Scientist: This site on a RICIN domain-containing protein from Streptomycetaceae mixes greasy side chains, exposed backbone and charged arginines. How does a 70-residue minibinder satisfy all three?

The target: MSRAPPRPPPEPLRRAPRALRAGPGAPGTCGEAEDRETSTGLPFLTPCTGSEDQVWIVRADRSGGVQLIGAGNSACLEAAGTAGTAVAQQVCDGSARQSWQLVDLTGGESALRHRSSGLLLAAEGTGKVDEILQLRAASCTSDPACRPAAAFRL

The starting binder: QDFPDFPIDAENILSLSFIGDKLRIVYLDEDGNTHILDIKPNDDDYVDIYTDDGEEYTAPVDDVDLYIYI

Co-folded model of the target and the binder:
């Protein structure tokens, strides 16, 4: 029986400084804009690479929250406000559906809360690669599909 | 000297949090020193900025961009 090949060396991102991540993915995953040339689409989880498609601009809004703007496509993260529904990008319009808040959870974890619905940004499953983002209830801390946002550092 | 060059890249942000009606950023400056910046929206186009040395500024909201991952 042949041995499995050695794991390849880490991607260049592992040599880069740590960066703040406020998303629901498993460790080493990042939310990525689906389409760099359009203002609409469904963000999805992918391995963190430092690509511009994985960078989000936090911009304060008038309502006491923030917009989350894809750096690659200038579109705002938006949700309809129903648990279990997909989170999308849309043209930034300043609406309550596009307003988010970073909230602290017990134990030092943080999550992004959709301000108009009070629901949390989560993954559609356990935060694995290729999952889309969804809204989830704030009380699902024991469910792997409701993984809270986590910061990571280099 | 006490005001960061925006945008602040994700690798220089140690934490983001809301303290009352303010967004608090803990960040590393060019020299590797830790600072706190508080940002409070005053309308859709402008924010008030509070530095950890007690200064206050007002800037357009898109002049103070922060980069993160999600």
């Amino acid at each position: 029986m042949s041995r499995a090949p050695p794991r390849p060396p880490p991607e260049p991102l592992r040599r880069a400084p740590r960066a703040l991540r406020a998303g629901p993915g498993a460790p080493g995953t990042c939310g990525e804009a689906e389409d760099r040339e359009t203002s609409t689409g469904l963000p999805f989880l992918t391995p963190c690479t430092g690509s511009e498609d994985q960078v989000w601009i936090v911009r304060a809004d008038r309502s006491g929250g923030v917009q989350l703007i894809g750096a690659g496509n200038s579109a705002c993260l938006e949700a309809a406000g129903t648990a279990g529904t997909a989170v999308a990008q849309q043209v930034c319009d300043g609406s309550a559906r596009q307003s988010w808040q970073l909230v602290d959870l017990t134990g030092g974890e943080s999550a992004l809360r959709h301000r108009s619905s009070g629901l949390l940004l989560a993954a559609e499953g356990t935060g694995k690669v290729d999952e889309i983002l969804q809204l989830r209830a704030a009380s699902c801390t024991s469910d792997p599909a409701c993984r809270p946002a986590a910061a990571f550092r280099l | 000297q006490d005001f960061p060059d925006f945008p602040i890249d994700a690798e220089n942000i140690l934490s983001l949090s809301f303290i009352g009606d303010k967004l608090r950023i803990v960040y590393l400056d060019e020299d590797g020193n830790t600072h706190i910046l508080d940002i409070k929206p005053n309308d859709d186009d402008y924010v008030d900025i509070y530095t950890d040395d007690g200064e206050e500024y007002t800037a357009p909201v898109d002049d103070v961009d922060l980069y993160i991952y999600i």

Colleague: All structures and outcomes here are computed, reflecting how a model judges each variant's interface, and none is measured. The binder's tail initially hydrogen-bonds along the target strand bearing Trp56 and Val58, while other binder residues meet the target's Leu20, Arg59 and Arg62.

Scientist: What do Tyr69Ser and Ile70Gln do at the binder's tip?

Colleague: The design ranks far worse, with no reliable binding pose. Tyr69 lay against the target's Ala19, Arg21, Cys30, Gln54 and Val55, and Ile70 against its Trp56. Polar replacements probably cover these surfaces poorly, though either edit could be responsible.

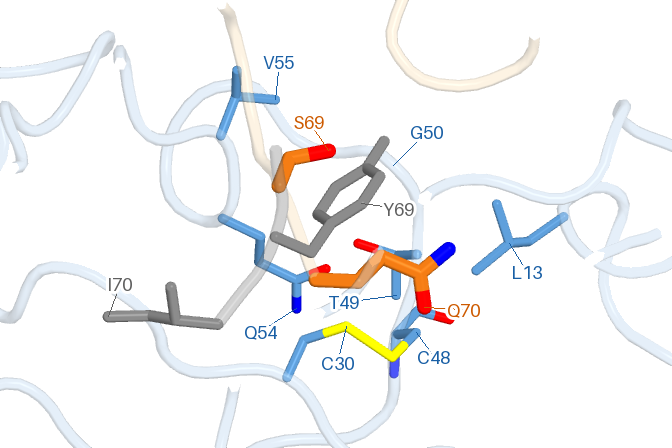
Tyr69Ser and Ile70Gln overlaid on the earlier pose near target Cys30, Gln54 and Val55, with old side chains gray, new ones orange and target residues blue. These views use one predicted model apiece and draw its polar contacts as dashes; only those that persist from model to model count as bonds in the text.

Scientist: And Ser15Asp in the first strand, with Asp44Phe in a loop?

Colleague: This ranks better and becomes the best design so far. The contacts don't explain why: position 15 has no stable partner either way, and Phe44 only grazes the target's Arg62, where Asp44 made a salt bridge.

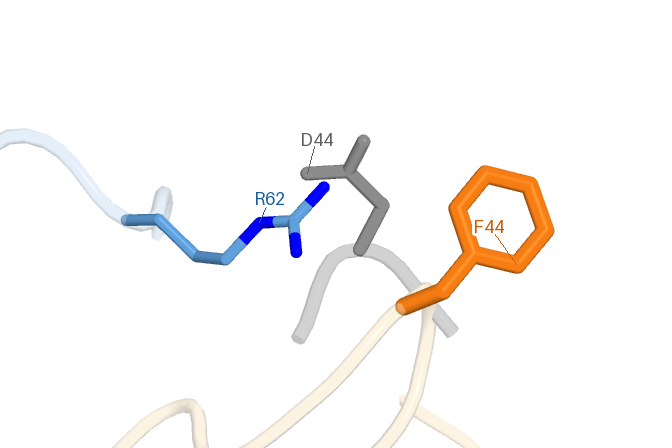
Asp44Phe beside target Arg62, with the old binder overlaid on the new pose.

Scientist: Building on that, what about the loop edits Glu30Arg, Phe44Lys and Ile70Pro?

Colleague: They are predicted to destabilize the complex greatly, leaving its arrangement uncertain. Ile70 touched the target's Trp56 and Leu68 and hydrogen-bonded to its Gly31 backbone; proline restricts the chain and has no amide hydrogen. The new positive charges may also repel the target's Arg7 and Arg62, which Glu30 and Phe44 brushed.

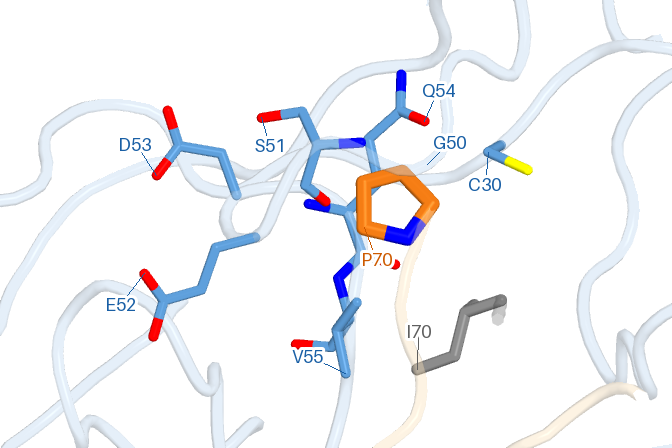
Ile70Pro overlaid on the earlier pose near target Cys30, Gln54 and Val55.

Scientist: Suppose we take Glu30Asp with Tyr69Lys.

Colleague: That ranks worse than the best design so far. Lys69 keeps the backbone hydrogen bonds to the target's Leu20 and Ala22 but loses its Gly50, Gln54 and Val55, suggesting that a slender chain cannot replace a broad ring. Asp30 gives up only a faint contact.

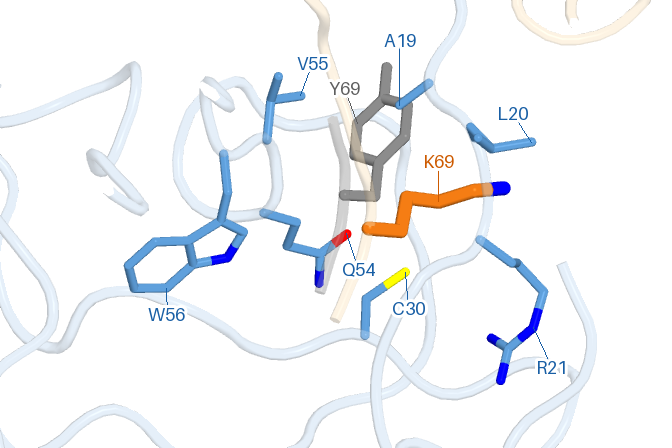
Tyr69Lys among target Ala19, Arg21, Cys30, Gln54 and Val55.

Scientist: How about Glu11Arg in a loop and Phe18Leu in the first strand?

Colleague: The ranking is far worse. Leu18 retains the target's Gly64, Gly65 and Gln101 but not Val66, perhaps for lack of reach. Arg11 trades light contact with the target's Arg18 and Ala19 for its Leu13. The binder shifts, and a new salt bridge from its Asp62 to the target's Arg59 does not compensate.

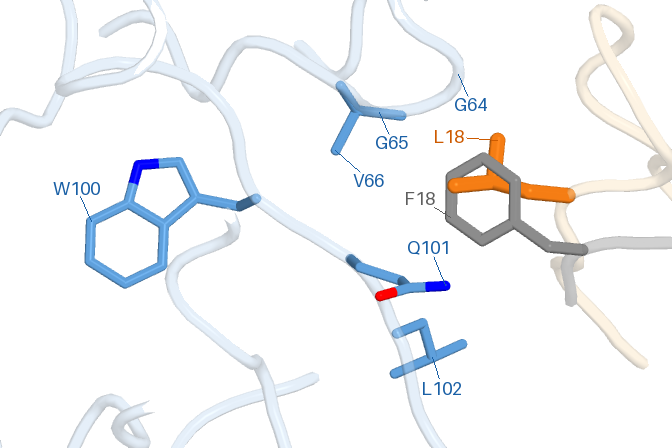
Phe18Leu beside target Gly64, Gly65, Val66 and Gln101.

Scientist: What happens with Phe3Leu near the start of the chain and Leu16His in that same strand?

Colleague: Together they are predicted to destabilize the complex strongly. Leu16 rested on the target's Leu20, whereas the more polar His16 only skims its Leu20, Leu102 and Leu154, plausibly a poor match for that greasy patch. Position 3 loses the target's Met1, and the binder moves, breaking its Ala10 backbone bond to the target's Leu20.

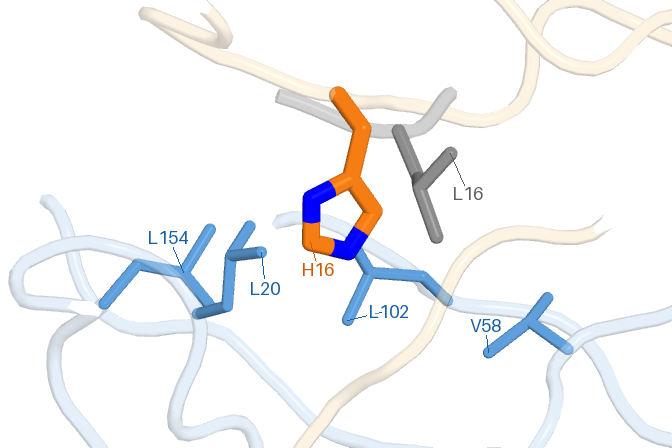
Leu16His near target Leu20, Val58, Leu102 and Leu154.

Scientist: Take Asn12Val, Leu14Tyr and, in the third strand, Pro41Asp.

Colleague: This design ranks far worse. Pro41 sat against the target's Ala60, Asp61 and Arg62; Asp41 meets its Gly64 instead, possibly repelled by Asp61. Val12 and Tyr14 gain contact with the target's Arg18, but the binder repositions and again loses the Ala10 hydrogen bond.

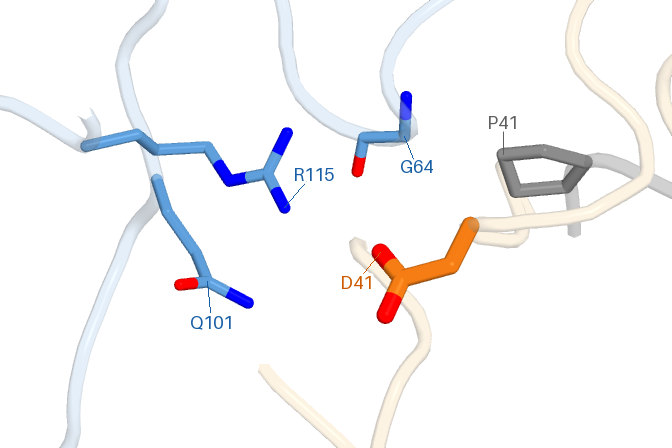
Pro41Asp near target Gly64, Gln101 and Arg115, with the old binder overlaid on the new pose.

Scientist: And Phe18Met with Asn33Asp, another third-strand edit?

Colleague: The pair is predicted to stabilize the complex, and both carry forward. Met18 keeps the target's Gly65 and Val66, exchanging its Gly64 and Gln101 for Leu102. A long, flexible, nonpolar chain may suit this patch. Position 33 has no lasting contact before or after, but its contribution cannot be excluded.

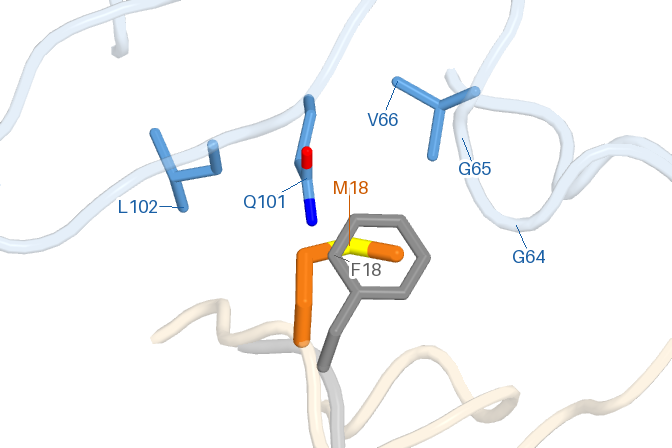
Phe18Met beside target Gly65, Val66 and Leu102.

Scientist: What follows from Pro4Gly, Ala10Pro and Tyr67Lys, all in loops?

Colleague: A far worse ranking. Pro10 keeps the backbone bond to the target's Leu20 but leaves its Ala19, while Lys67 keeps its Val55 but leaves Ile57. Position 4 has no regular partner, although glycine could loosen the chain. This design cannot tell us which change matters.

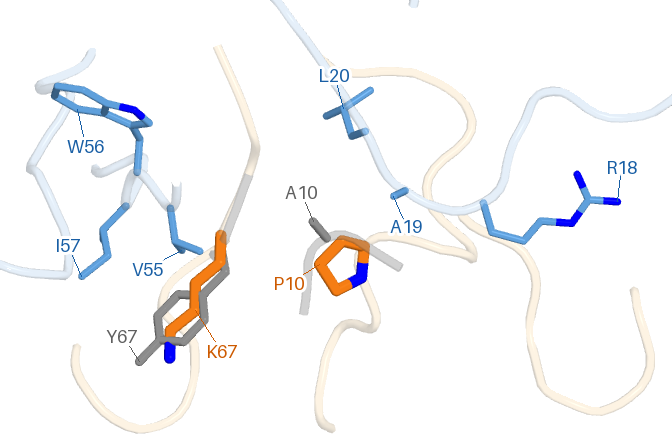
Ala10Pro and Tyr67Lys near target Ala19, Leu20, Val55 and Ile57.

Scientist: Consider Met18Leu, Leu28Gln in the second strand, and Leu66Met in the tail.

Colleague: A large destabilization is predicted. Leu18 touches only the target's Gln101, abandoning its Gly65, Val66 and Leu102, so leucine again looks ill-fitted here. Met66 preserves the backbone bond to the target's Val58, and position 28 stays off the interface. The binder's Ala10 and Ile68 also lose packing.

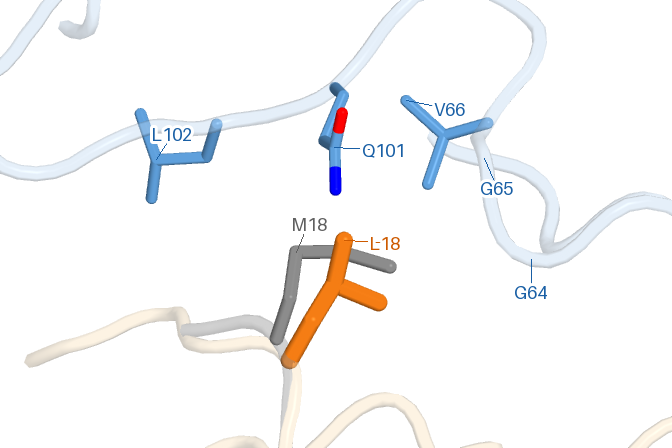
Met18Leu near target Gly65, Val66, Gln101 and Leu102.

Scientist: What about Leu14Ile, Asn42Ile and Val61Tyr?

Colleague: They rank far worse. Ile42 loses the hydrogen bond Asn42 made to the target's Arg62. Val61 nestled against the target's Arg59, whereas Tyr61 only brushes Arg59 through Arg62, perhaps being too bulky to settle. Position 14 grazes the target's Leu20 either way.

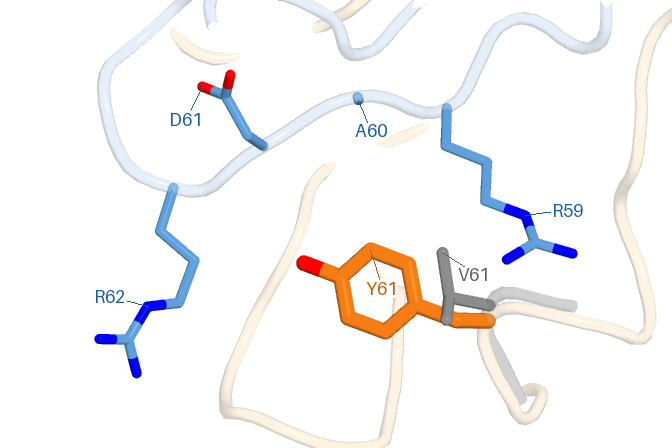
Val61Tyr beside target Arg59, Ala60, Asp61 and Arg62.

Scientist: And Val61Asp together with Leu66Ile?

Colleague: This ranks far worse, and no dependable pose emerges. Aspartate might seem a natural partner for the target's Arg59, but valine may be supplying nonpolar packing against it. Leu66 held a backbone bond to the target's Val58, and without a pose the edits' effects cannot be traced.

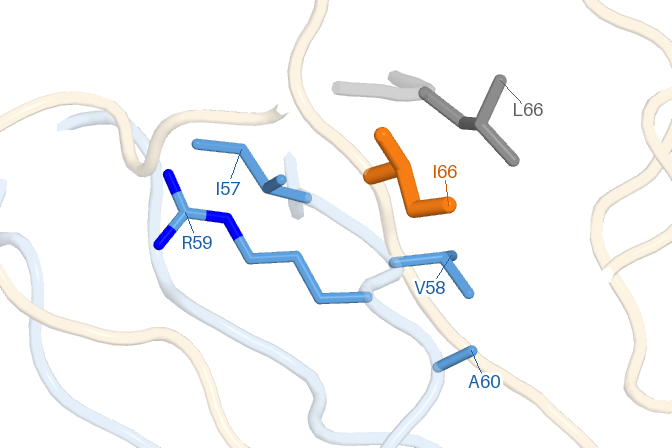
Leu66Ile overlaid on the earlier pose near target Ile57, Val58 and Arg59.

Scientist: How do the loop edits Phe3Tyr and Asp62Ser fare?

Colleague: They are predicted to destabilize the complex severely. Ser62 loses a light contact with the target's Arg59, and position 3 has no consistent partner. The binder shifts, and its Leu23 leaves the target's Val66. Lost charge attraction may matter, but these small changes hardly explain the drop.

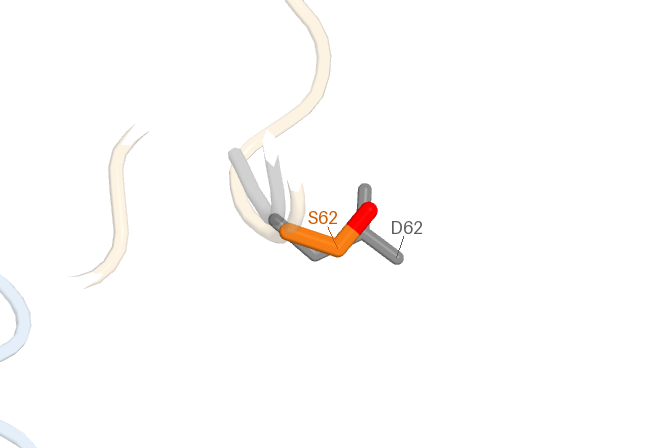
Asp62Ser, with the old binder overlaid on the new pose and no target residue close enough to draw.

Scientist: In the tail, what do Asp65Gln and Tyr67Lys do?

Colleague: The design ranks worse. Neutral Gln65 still touches the target's Ile57 but forfeits the salt bridge to its Arg59, a plausible cost. Lys67 again holds the target's Val55 without Ile57.

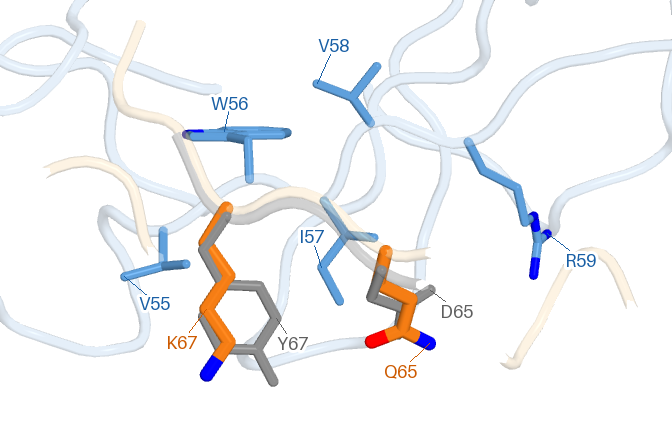
Asp65Gln and Tyr67Lys along target Val55, Ile57 and Arg59.

Scientist: Now combine Ala10Pro, Leu66Ile and Tyr67Lys.

Colleague: This ranks better, making it the best design so far. Branched Ile66 adds packing on the target's Val58 to the backbone bond, and the binder's Leu23 moves from the target's Val66 to Val58 too. Pro10 and Lys67 lose the same contacts as before. They fared badly alongside Pro4Gly, so the difference lies in gaining Ile66, keeping Pro4, or both.

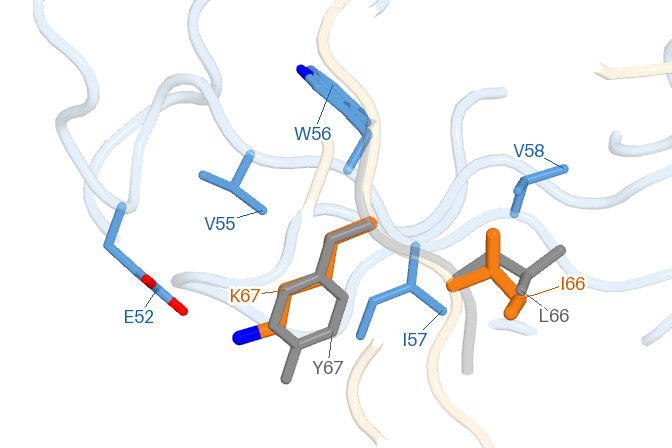
Leu66Ile and Tyr67Lys along target Val55, Ile57 and Val58.

Scientist: From there, what about Pro10Leu and Tyr69Leu?

Colleague: The result ranks far worse. Leu69 keeps its backbone bonds but, like lysine, misses the target's Gly50, Gln54 and Val55. Leu10 touches the target's Ala19 but loses the bond to its Leu20, and the binder's Ile66 stops packing on the target's Val58. Any of these losses could contribute.

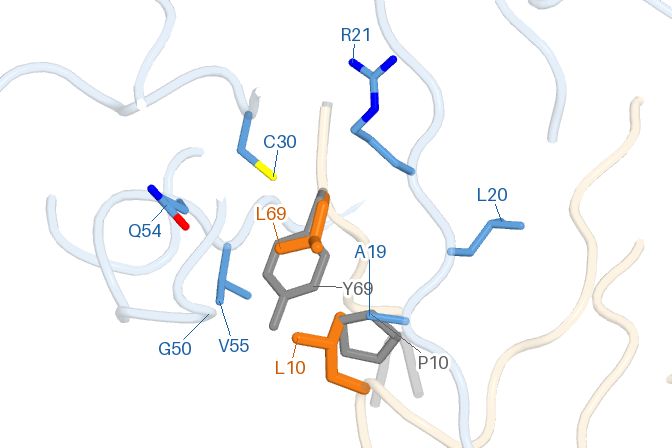
Tyr69Leu and Pro10Leu near target Ala19, Leu20, Gln54 and Val55.

Scientist: Which design comes out best overall?

Colleague: The one carrying Ala10Pro, Ser15Asp, Phe18Met, Asn33Asp, Asp44Phe, Leu66Ile and Tyr67Lys. It ranks far better than the start, with a confidently predicted interface.

Its sequence: QDFPDFPIDPENILDLSMIGDKLRIVYLDEDGDTHILDIKPNDFDYVDIYTDDGEEYTAPVDDVDIKIYI

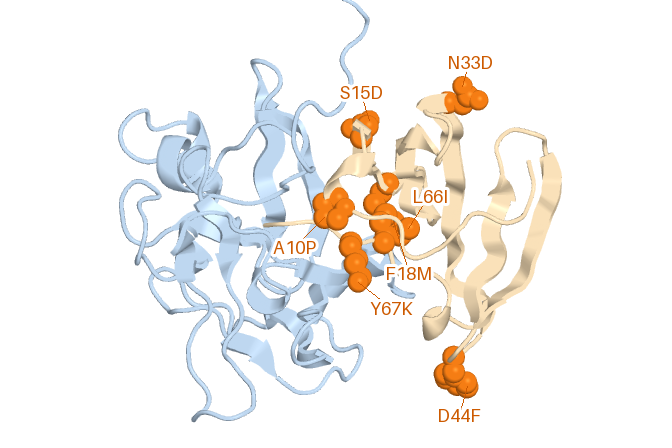
The final complex, with the target pale blue, the binder pale orange and side chains that differ from the start as orange spheres.

Scientist: So what does this target want from a binder?

Colleague: The predictions favor a tail anchored by backbone hydrogen bonds from binder positions 66, 68, 69 and 70, with isoleucines against the target's Val58 and Trp56, and Tyr69's ring reaching its Gln54 and Val55. Around the target's Leu20, they favor a backbone bond from position 10 and nonpolar Ile13 and Leu16. The target's Arg59 suits compact Val61 plus acidic Asp62 and Asp65, while binder Pro41 and Asn42 hold its Arg62 region. Position 18 fares better with methionine or phenylalanine than leucine, although Met18 is not a firm contact in the final design.

Since edits always came in groups, the cautions are inferences: the predictions disfavor losing the ring at 69, glutamine or proline at 70, histidine at 16, aspartate at 41, bulk or charge at 61, and neutralizing the acids facing the target's Arg59.